Designing a minibinder against a Donghicola response regulator domain

The target is a protein from Donghicola that contains a response regulatory domain.

Target sequence: MRVALIEDDDLHAEVVGRWMARESRVVFKRFHSATEFLDSLTSNDSDLPDVVFVDYHLGESTGAEFVTKIRGMTDARSDIGIVLFSGVDIVEFSEILEGLDVDGFLLKDDLSRERLTMVAGLAVQSSHRRQELSELKGR

The starting binder has 85 residues: SPVRKERLDDEDVRVYYYYNDDGELVYHIILRDEDGNEYVYDLFIDGDLIPGDPDAEPDNEIKGLSAALWYDEDDNIIRIMLYTR

Folding the sequences together gives this model.
Amino acid sequence: MRVALIEDDDLHAEVVGRWMARESRVVFKRFHSATEFLDSLTSNDSDLPDVVFVDYHLGESTGAEFVTKIRGMTDARSDIGIVLFSGVDIVEFSEILEGLDVDGFLLKDDLSRERLTMVAGLAVQSSHRRQELSELKGR
Amino acid sequence: SPVRKERLDDEDVRVYYYYNDDGELVYHIILRDEDGNEYVYDLFIDGDLIPGDPDAEPDNEIKGLSAALWYDEDDNIIRIMLYTR
């Protein structure tokens, strides 16, 4: 499983990276910004991540803008699993998240290795299902 | 597309984890809908989601999770999202 993280905080990224490195089937890559991640995306499907974790607050922009951009793509990049991180406990955000085409949501203050890997796996499941539906429509 | 969506509070979402005989991380997920029906899944880190054993005795619980479920017109679950609130 290829896991990407968009995170400008080096300390948080190091913690997440150490947790992911304990999983033998995970390949992990950290990006400092959404722009850096988007520049790394190619039309080569073999290099696409299976899931990307992204901070909802990306400096001057939001994770919502990132989600909209990915889901608006017309190829396999639009099917990537997306998990949002948030630094705040907002119940209304869970309702807002249902309006976004994301596959999971985690609070930064409640992170654990088990929660990260669980949400990643479920996001990959949702991505695979989305790819299957896209292929049926593409006929 | 989904025709119905349901939210489950943490009391209706029970998640456990274990490593199987091949050393793979597996999540045992138990969801209880508003009608009291239980759905039991095993989730693998590669995204495989299969029916779980309802009689399993889980040791390692992951607490504080909520869920959103999407259903098709036949009341089959077609999407699951787990999240922290």

The site centres on the target helix bearing E114, T117, M118 and L122, and on the nearby strand from G104 to L107. The binder lays its own strands across this surface. Every structure and change in binding described here is computed, and none is measured. Each mutant is made from the best design so far, the incumbent, and compared with it. Edited positions always belong to the binder.

1. Q: What do V to T at position 15, Y to R at 27 and M to Q at 81 do to binding? A: They greatly weaken predicted binding. V15 and Y27 originally rest on target M118, and M81 on target D103 and G104. All three replacements are more polar, which may spoil that packing, but the mutant has no reliable pose to inspect.

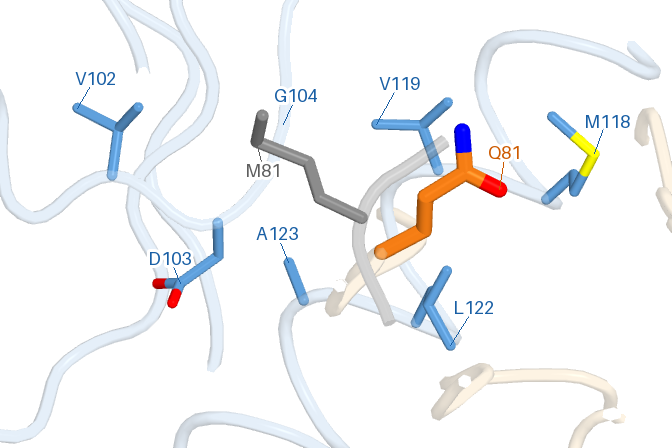
M to Q at 81, laid onto the earlier pose near target D103 and G104, with the old side chain gray, the new orange and target residues blue. In every panel, a dashed line is a polar contact in that particular model; some don't hold up in repeat predictions, and the text doesn't count them.

2. Q: With Y to D at position 27, L to Q at 43 and L to N at 49, does the binder attach better? A: No, it is predicted to attach far less well. The pose shifts, position 27 leaves target T117 and M118 for Q125, and the former leucines lose their hold on target G121, L122 and Q125. Polar groups probably suit this largely nonpolar face poorly.

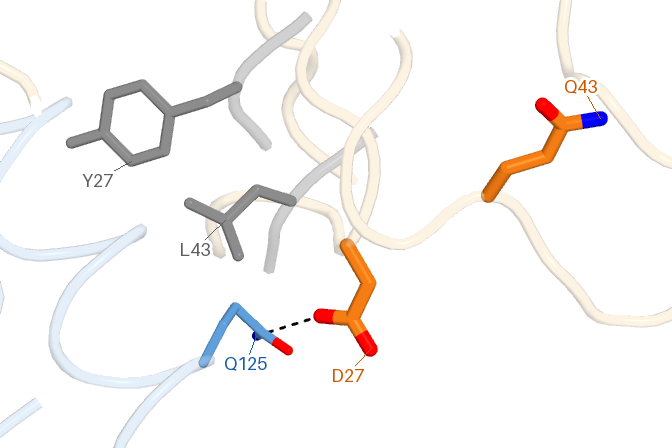
Y to D at 27 and L to Q at 43 near target Q125, with the old binder laid onto the new pose.

3. Q: Does the mutant with Y to H at position 17, Y to L at 27 and Y to F at 83 hold on more tightly? A: Seemingly not; its predicted grip loosens sharply. H17 still touches target E114 but loses the hydrogen bond. L27 keeps only target M118, giving up T117 and the tyrosine's hydrogen bonds, while F83 moves from target F105 to I90 and F93. Smaller side chains may cover the helix too thinly.

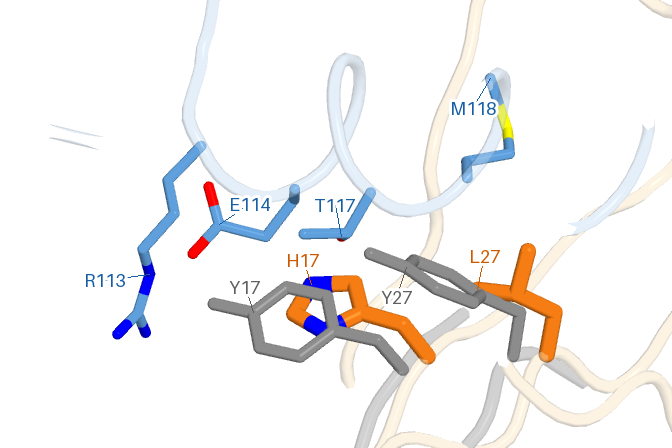
Y to L at 27 and Y to H at 17, with target E114, T117 and M118.

4. Q: Are E to D at position 24, I to K at 62 and K to E at 63 tolerated without loss of affinity? A: No, predicted affinity falls. D24 keeps the salt bridge to target R25, and E63 trades a backbone hydrogen bond to target R115 for a salt bridge. K62, however, only grazes target E114, where isoleucine lay against both E114 and R115. That lost packing may outweigh the new charge pair.

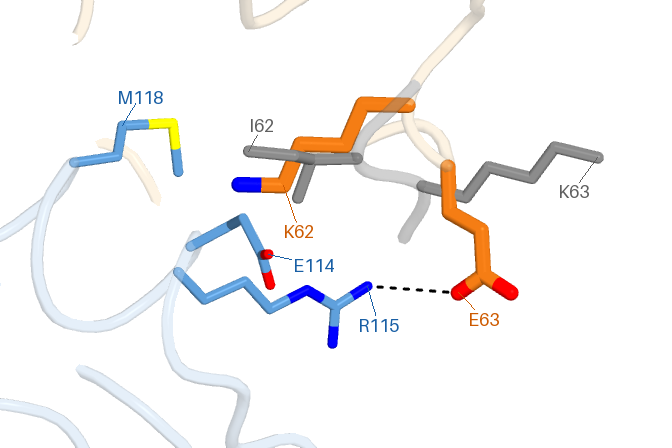
I to K at 62 and K to E at 63, with target E114 and R115.

5. Q: What does T to Q at position 84 do to binding? A: It strengthens predicted binding, and this mutant becomes the incumbent. Threonine pairs with the backbone of target F105 and touches R115. Glutamine gives these up, keeps a hydrogen bond to the L107 backbone, packs against L107 and bonds to the D110 backbone. Its longer polar reach plausibly helps.

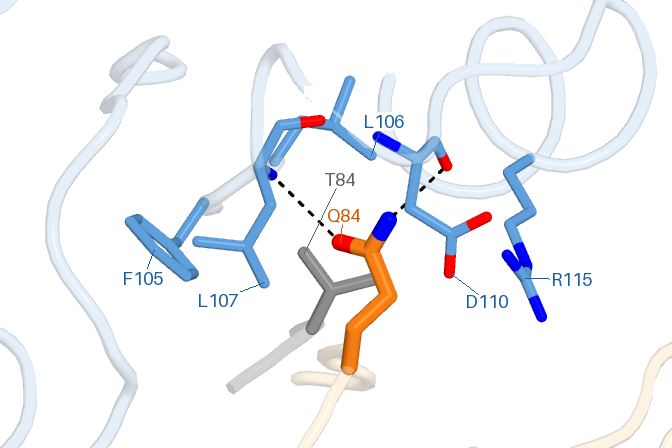
T to Q at 84, with target F105, L107, D110 and R115.

6. Q: After I to V at position 50, Y to F at 83 and Q to T at 84, does the binder attach better? A: No, it attaches less well in the prediction. Position 50 makes no lasting contact either way, and F83 settles against target F93 and F105. T84 loses the hydrogen bond to target D110 and the packing on L107, so undoing the glutamine is a likely cause.

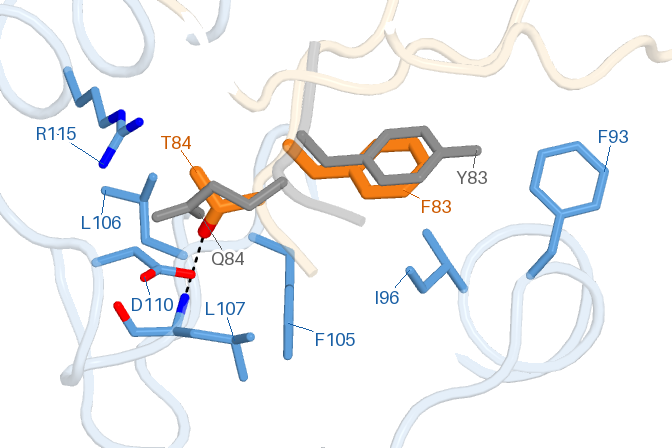
Q to T at 84 and Y to F at 83, with target F93, F105, L107 and D110.

7. Q: Does Y to F at position 83, on its own, tighten the hold? A: Seemingly not; the modelled grip stays similar, and the incumbent stands. Either ring only brushes target F105, so the hydroxyl appears dispensable. This also suggests that F83 is not behind the preceding loss.

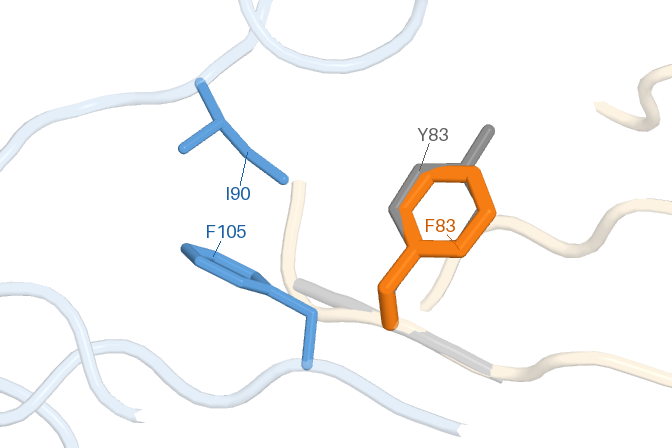
Y to F at 83, with target I90 and F105.

8. Q: Is L to I at position 43 tolerated without loss of affinity? A: No, much of the predicted affinity is lost. Both residues sit against target G121 and L122, so the contacts do not explain it. Isoleucine branches closer to the backbone and may fit this spot less snugly.

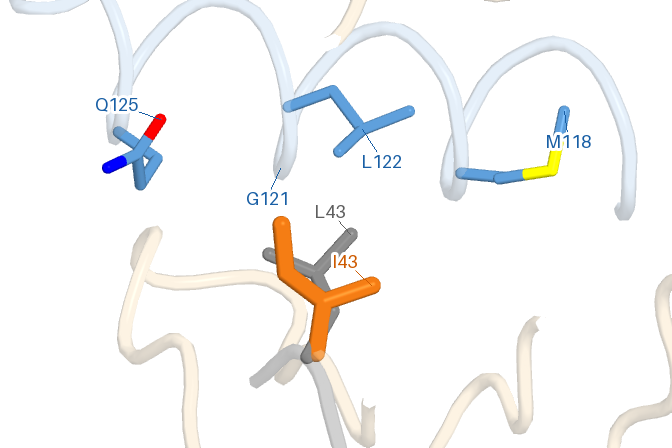
L to I at 43, with target G121 and L122.

9. Q: What does L to Y at position 49 do to binding? A: It weakens computed binding considerably. Tyrosine lies on target Q125 just as leucine does, and binder R79 even gains a salt bridge to target D101. The contacts offer no explanation, though the ring may be too bulky.

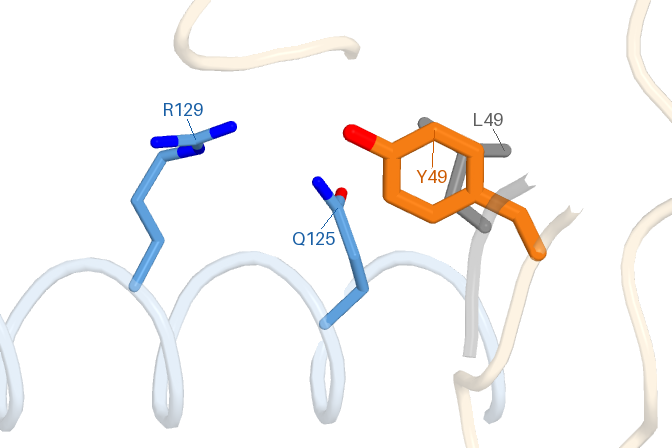
L to Y at 49, with target Q125 and R129.

10. Q: Does the binder attach better after G to M at position 47? A: No, it is expected to attach less well. Glycine skims target G121, V124 and Q125, whereas methionine skims only Q125. The added side chain brings no firm packing there and may disturb the start of this binder strand.

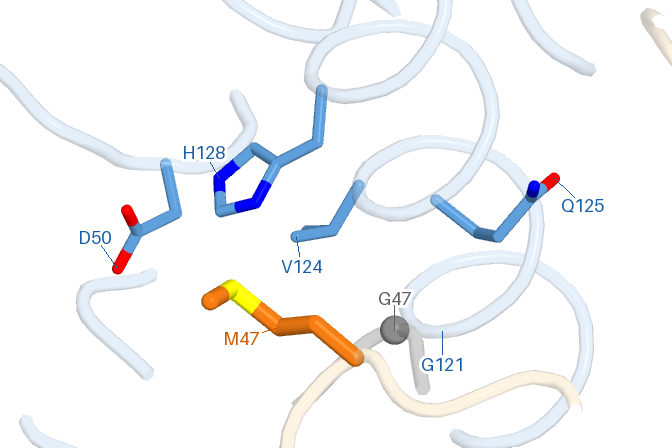
G to M at 47, with target G121, V124 and Q125.

11. Q: Does the mutant with S to Q at position 1, I to F at 80 and Q to S at 84 hold on more tightly? A: Seemingly not; its predicted grip loosens. Position 1 stays out of steady contact, and position 80 remains on target L122. S84 pairs with the backbone of target F105 and touches L106, but loses the D110 bond and L107 packing. Shortening 84 may again cost, though F80 could contribute.

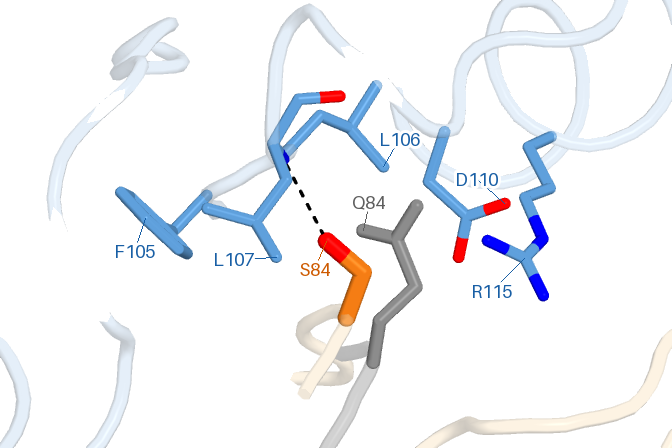
Q to S at 84, with target F105, L106, L107 and D110.

12. Q: Are Y to L at position 19, Y to F at 27 and Y to F at 83 tolerated without loss of affinity? A: Yes, predicted affinity even improves, and all three edits pass into the new incumbent. L19 gives up a hydrogen bond to target R113. F27 loses its hydrogen bonds but still covers target E114, T117 and M118, while binder L25 newly packs against target R113, E114 and T117. F83 has no steady contact and was neutral alone, so the gain probably comes from 19, 27 or both.

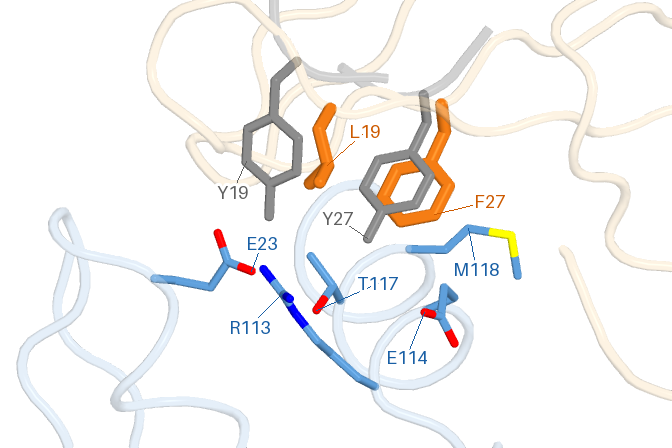
Y to F at 27 and Y to L at 19, with target R113, E114, T117 and M118.

13. Q: What do E to R at position 24, K to Y at 63 and I to F at 80 do to binding? A: They weaken predicted binding. Position 24 loses touch with target R25, perhaps through charge repulsion, and binder L25 slips off target R113 and E114. Y63 keeps the backbone bond to target R115, and F80 stays on target L122. No single edit can be blamed.

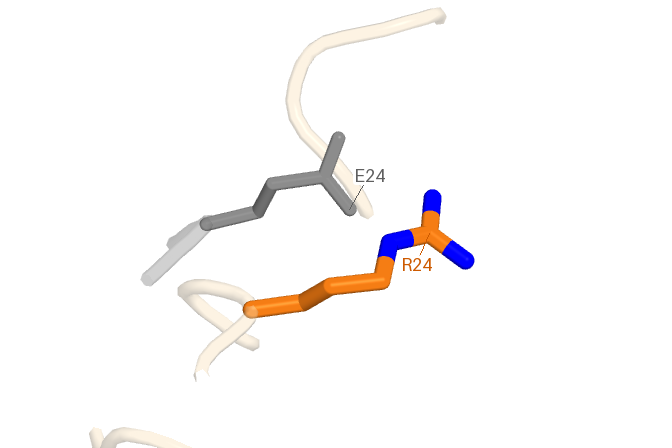
E to R at 24, with the old binder laid onto the new pose and no target residue near enough to draw.

14. Q: With D to I at position 46, does the binder attach better? A: No, it is predicted to attach about as before, so D46 stays. A salt bridge with target R25 gives way to packing against the same arginine, apparently an even trade.

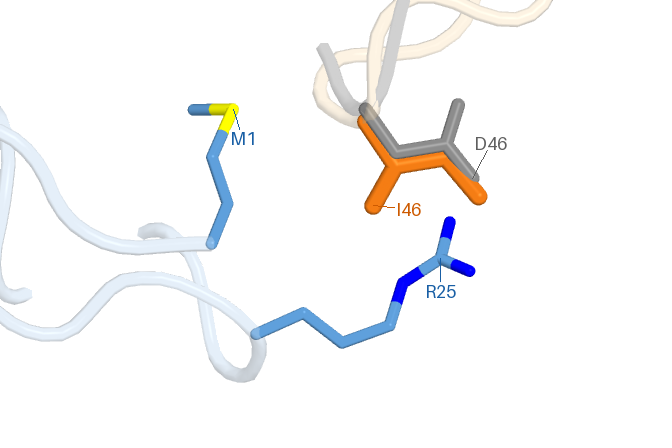
D to I at 46, with target M1 and R25.

15. Q: Does the mutant with I to Y at position 45, A to V at 67 and Q to S at 84 hold on more tightly? A: Seemingly not; its modelled grip is much looser. I45 nestles among target M1, E23, V26 and T117, whereas Y45 abandons them to bond with target R25, and binder D46 loses its salt bridge. Position 67 has no steady contact. S84 adds backbone pairing with target F105 and L107, which apparently cannot compensate.

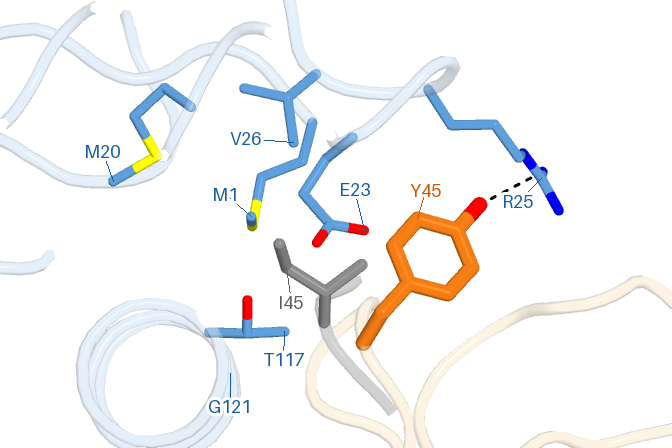
I to Y at 45, with target M1, E23, R25, V26 and T117.

16. Q: Are L to E at position 25, D to N at 46 and Q to L at 84 tolerated without loss of affinity? A: No, predicted affinity drops steeply. E25 forms a salt bridge with target R113, but forfeits leucine's packing and sits near the like charge of target E23. N46 loses the bridge to target R25, and L84 moves from target L107 to L106 and R115. Any of these could contribute.

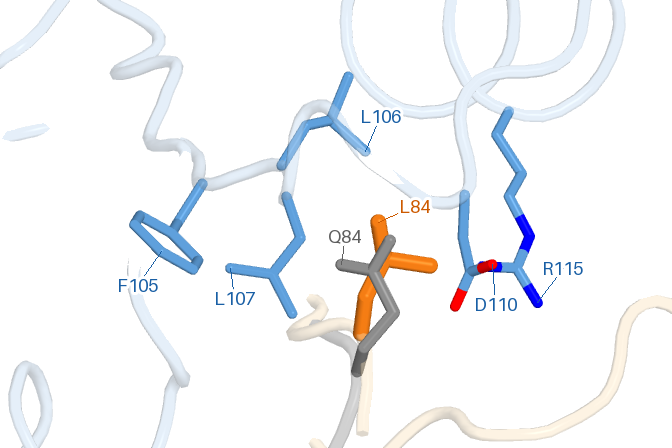
Q to L at 84, with target L106, L107 and R115.

17. Q: What do F to N at position 27, D to Y at 46 and I to Y at 80 do to binding? A: They weaken predicted binding severely, leaving no trustworthy pose. The edits remove the ring over target T117 and M118, the charge facing target R25 and the isoleucine on target L122. Losing the ring is a plausible cause, though it is not tested alone.

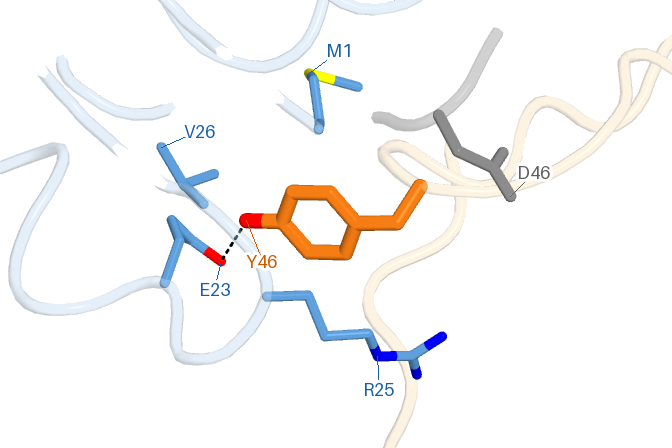
D to Y at 46, with target M1, E23, R25 and V26.

18. Q: After D to L at position 72, M to W at 81 and F to V at 83, does the binder attach better? A: No, it is computed to attach less well. L72 reaches target L133, V83 reaches target I90, and W81 moves from target D103 and G104 to L97 and V102. Meanwhile binder L43 loses target M118, so gains at the rim may come at the centre's expense.

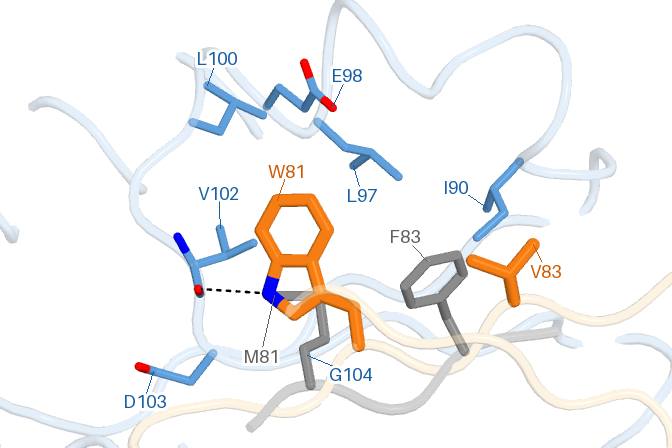
M to W at 81 and F to V at 83, with target I90, L97, V102 and G104.

The best design overall is mutant 12, carrying Q84, L19, F27 and F83. It is predicted to bind far better than the start, with a confidently modelled interface.

Final sequence: SPVRKERLDDEDVRVYYYLNDDGELVFHIILRDEDGNEYVYDLFIDGDLIPGDPDAEPDNEIKGLSAALWYDEDDNIIRIMLFQR

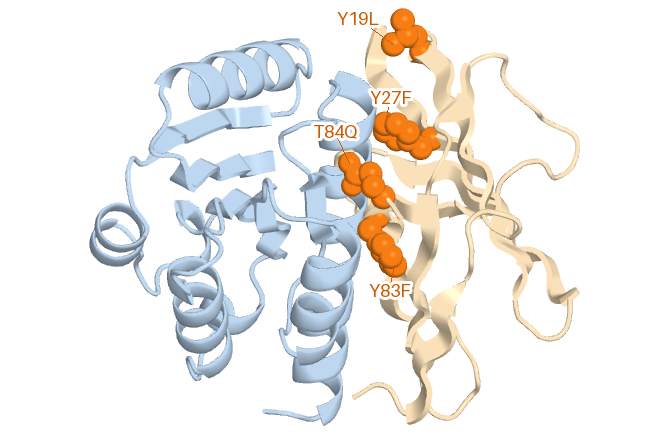
The final complex, with the target pale blue, the binder pale orange and side chains that differ from the start as orange spheres.

The predictions favor nonpolar cover over the target helix from E114 to Q125, supplied by binder L25, F27, L43, L49, I62, L65, I80 and L82. Position 27 appears to need an aromatic ring but not its hydroxyl, although it is only ever edited alongside other positions. Leucine is favored at 43 and 49, where even single hydrophobic swaps cost heavily, and glycine at 47. Isoleucine at 45 suits the patch around target V26 and T117.

At the edges, the predictions favor glutamine at 84 against target L107, and the best design keeps binder R79 paired with target D101 and D103. Position 83 accepts Y or F, and 46 accepts D or I. What they suggest avoiding is polar or charged replacements in the central packing, extra bulk at 45, 47 or 49, and trading established packing for a new salt bridge or rim contact.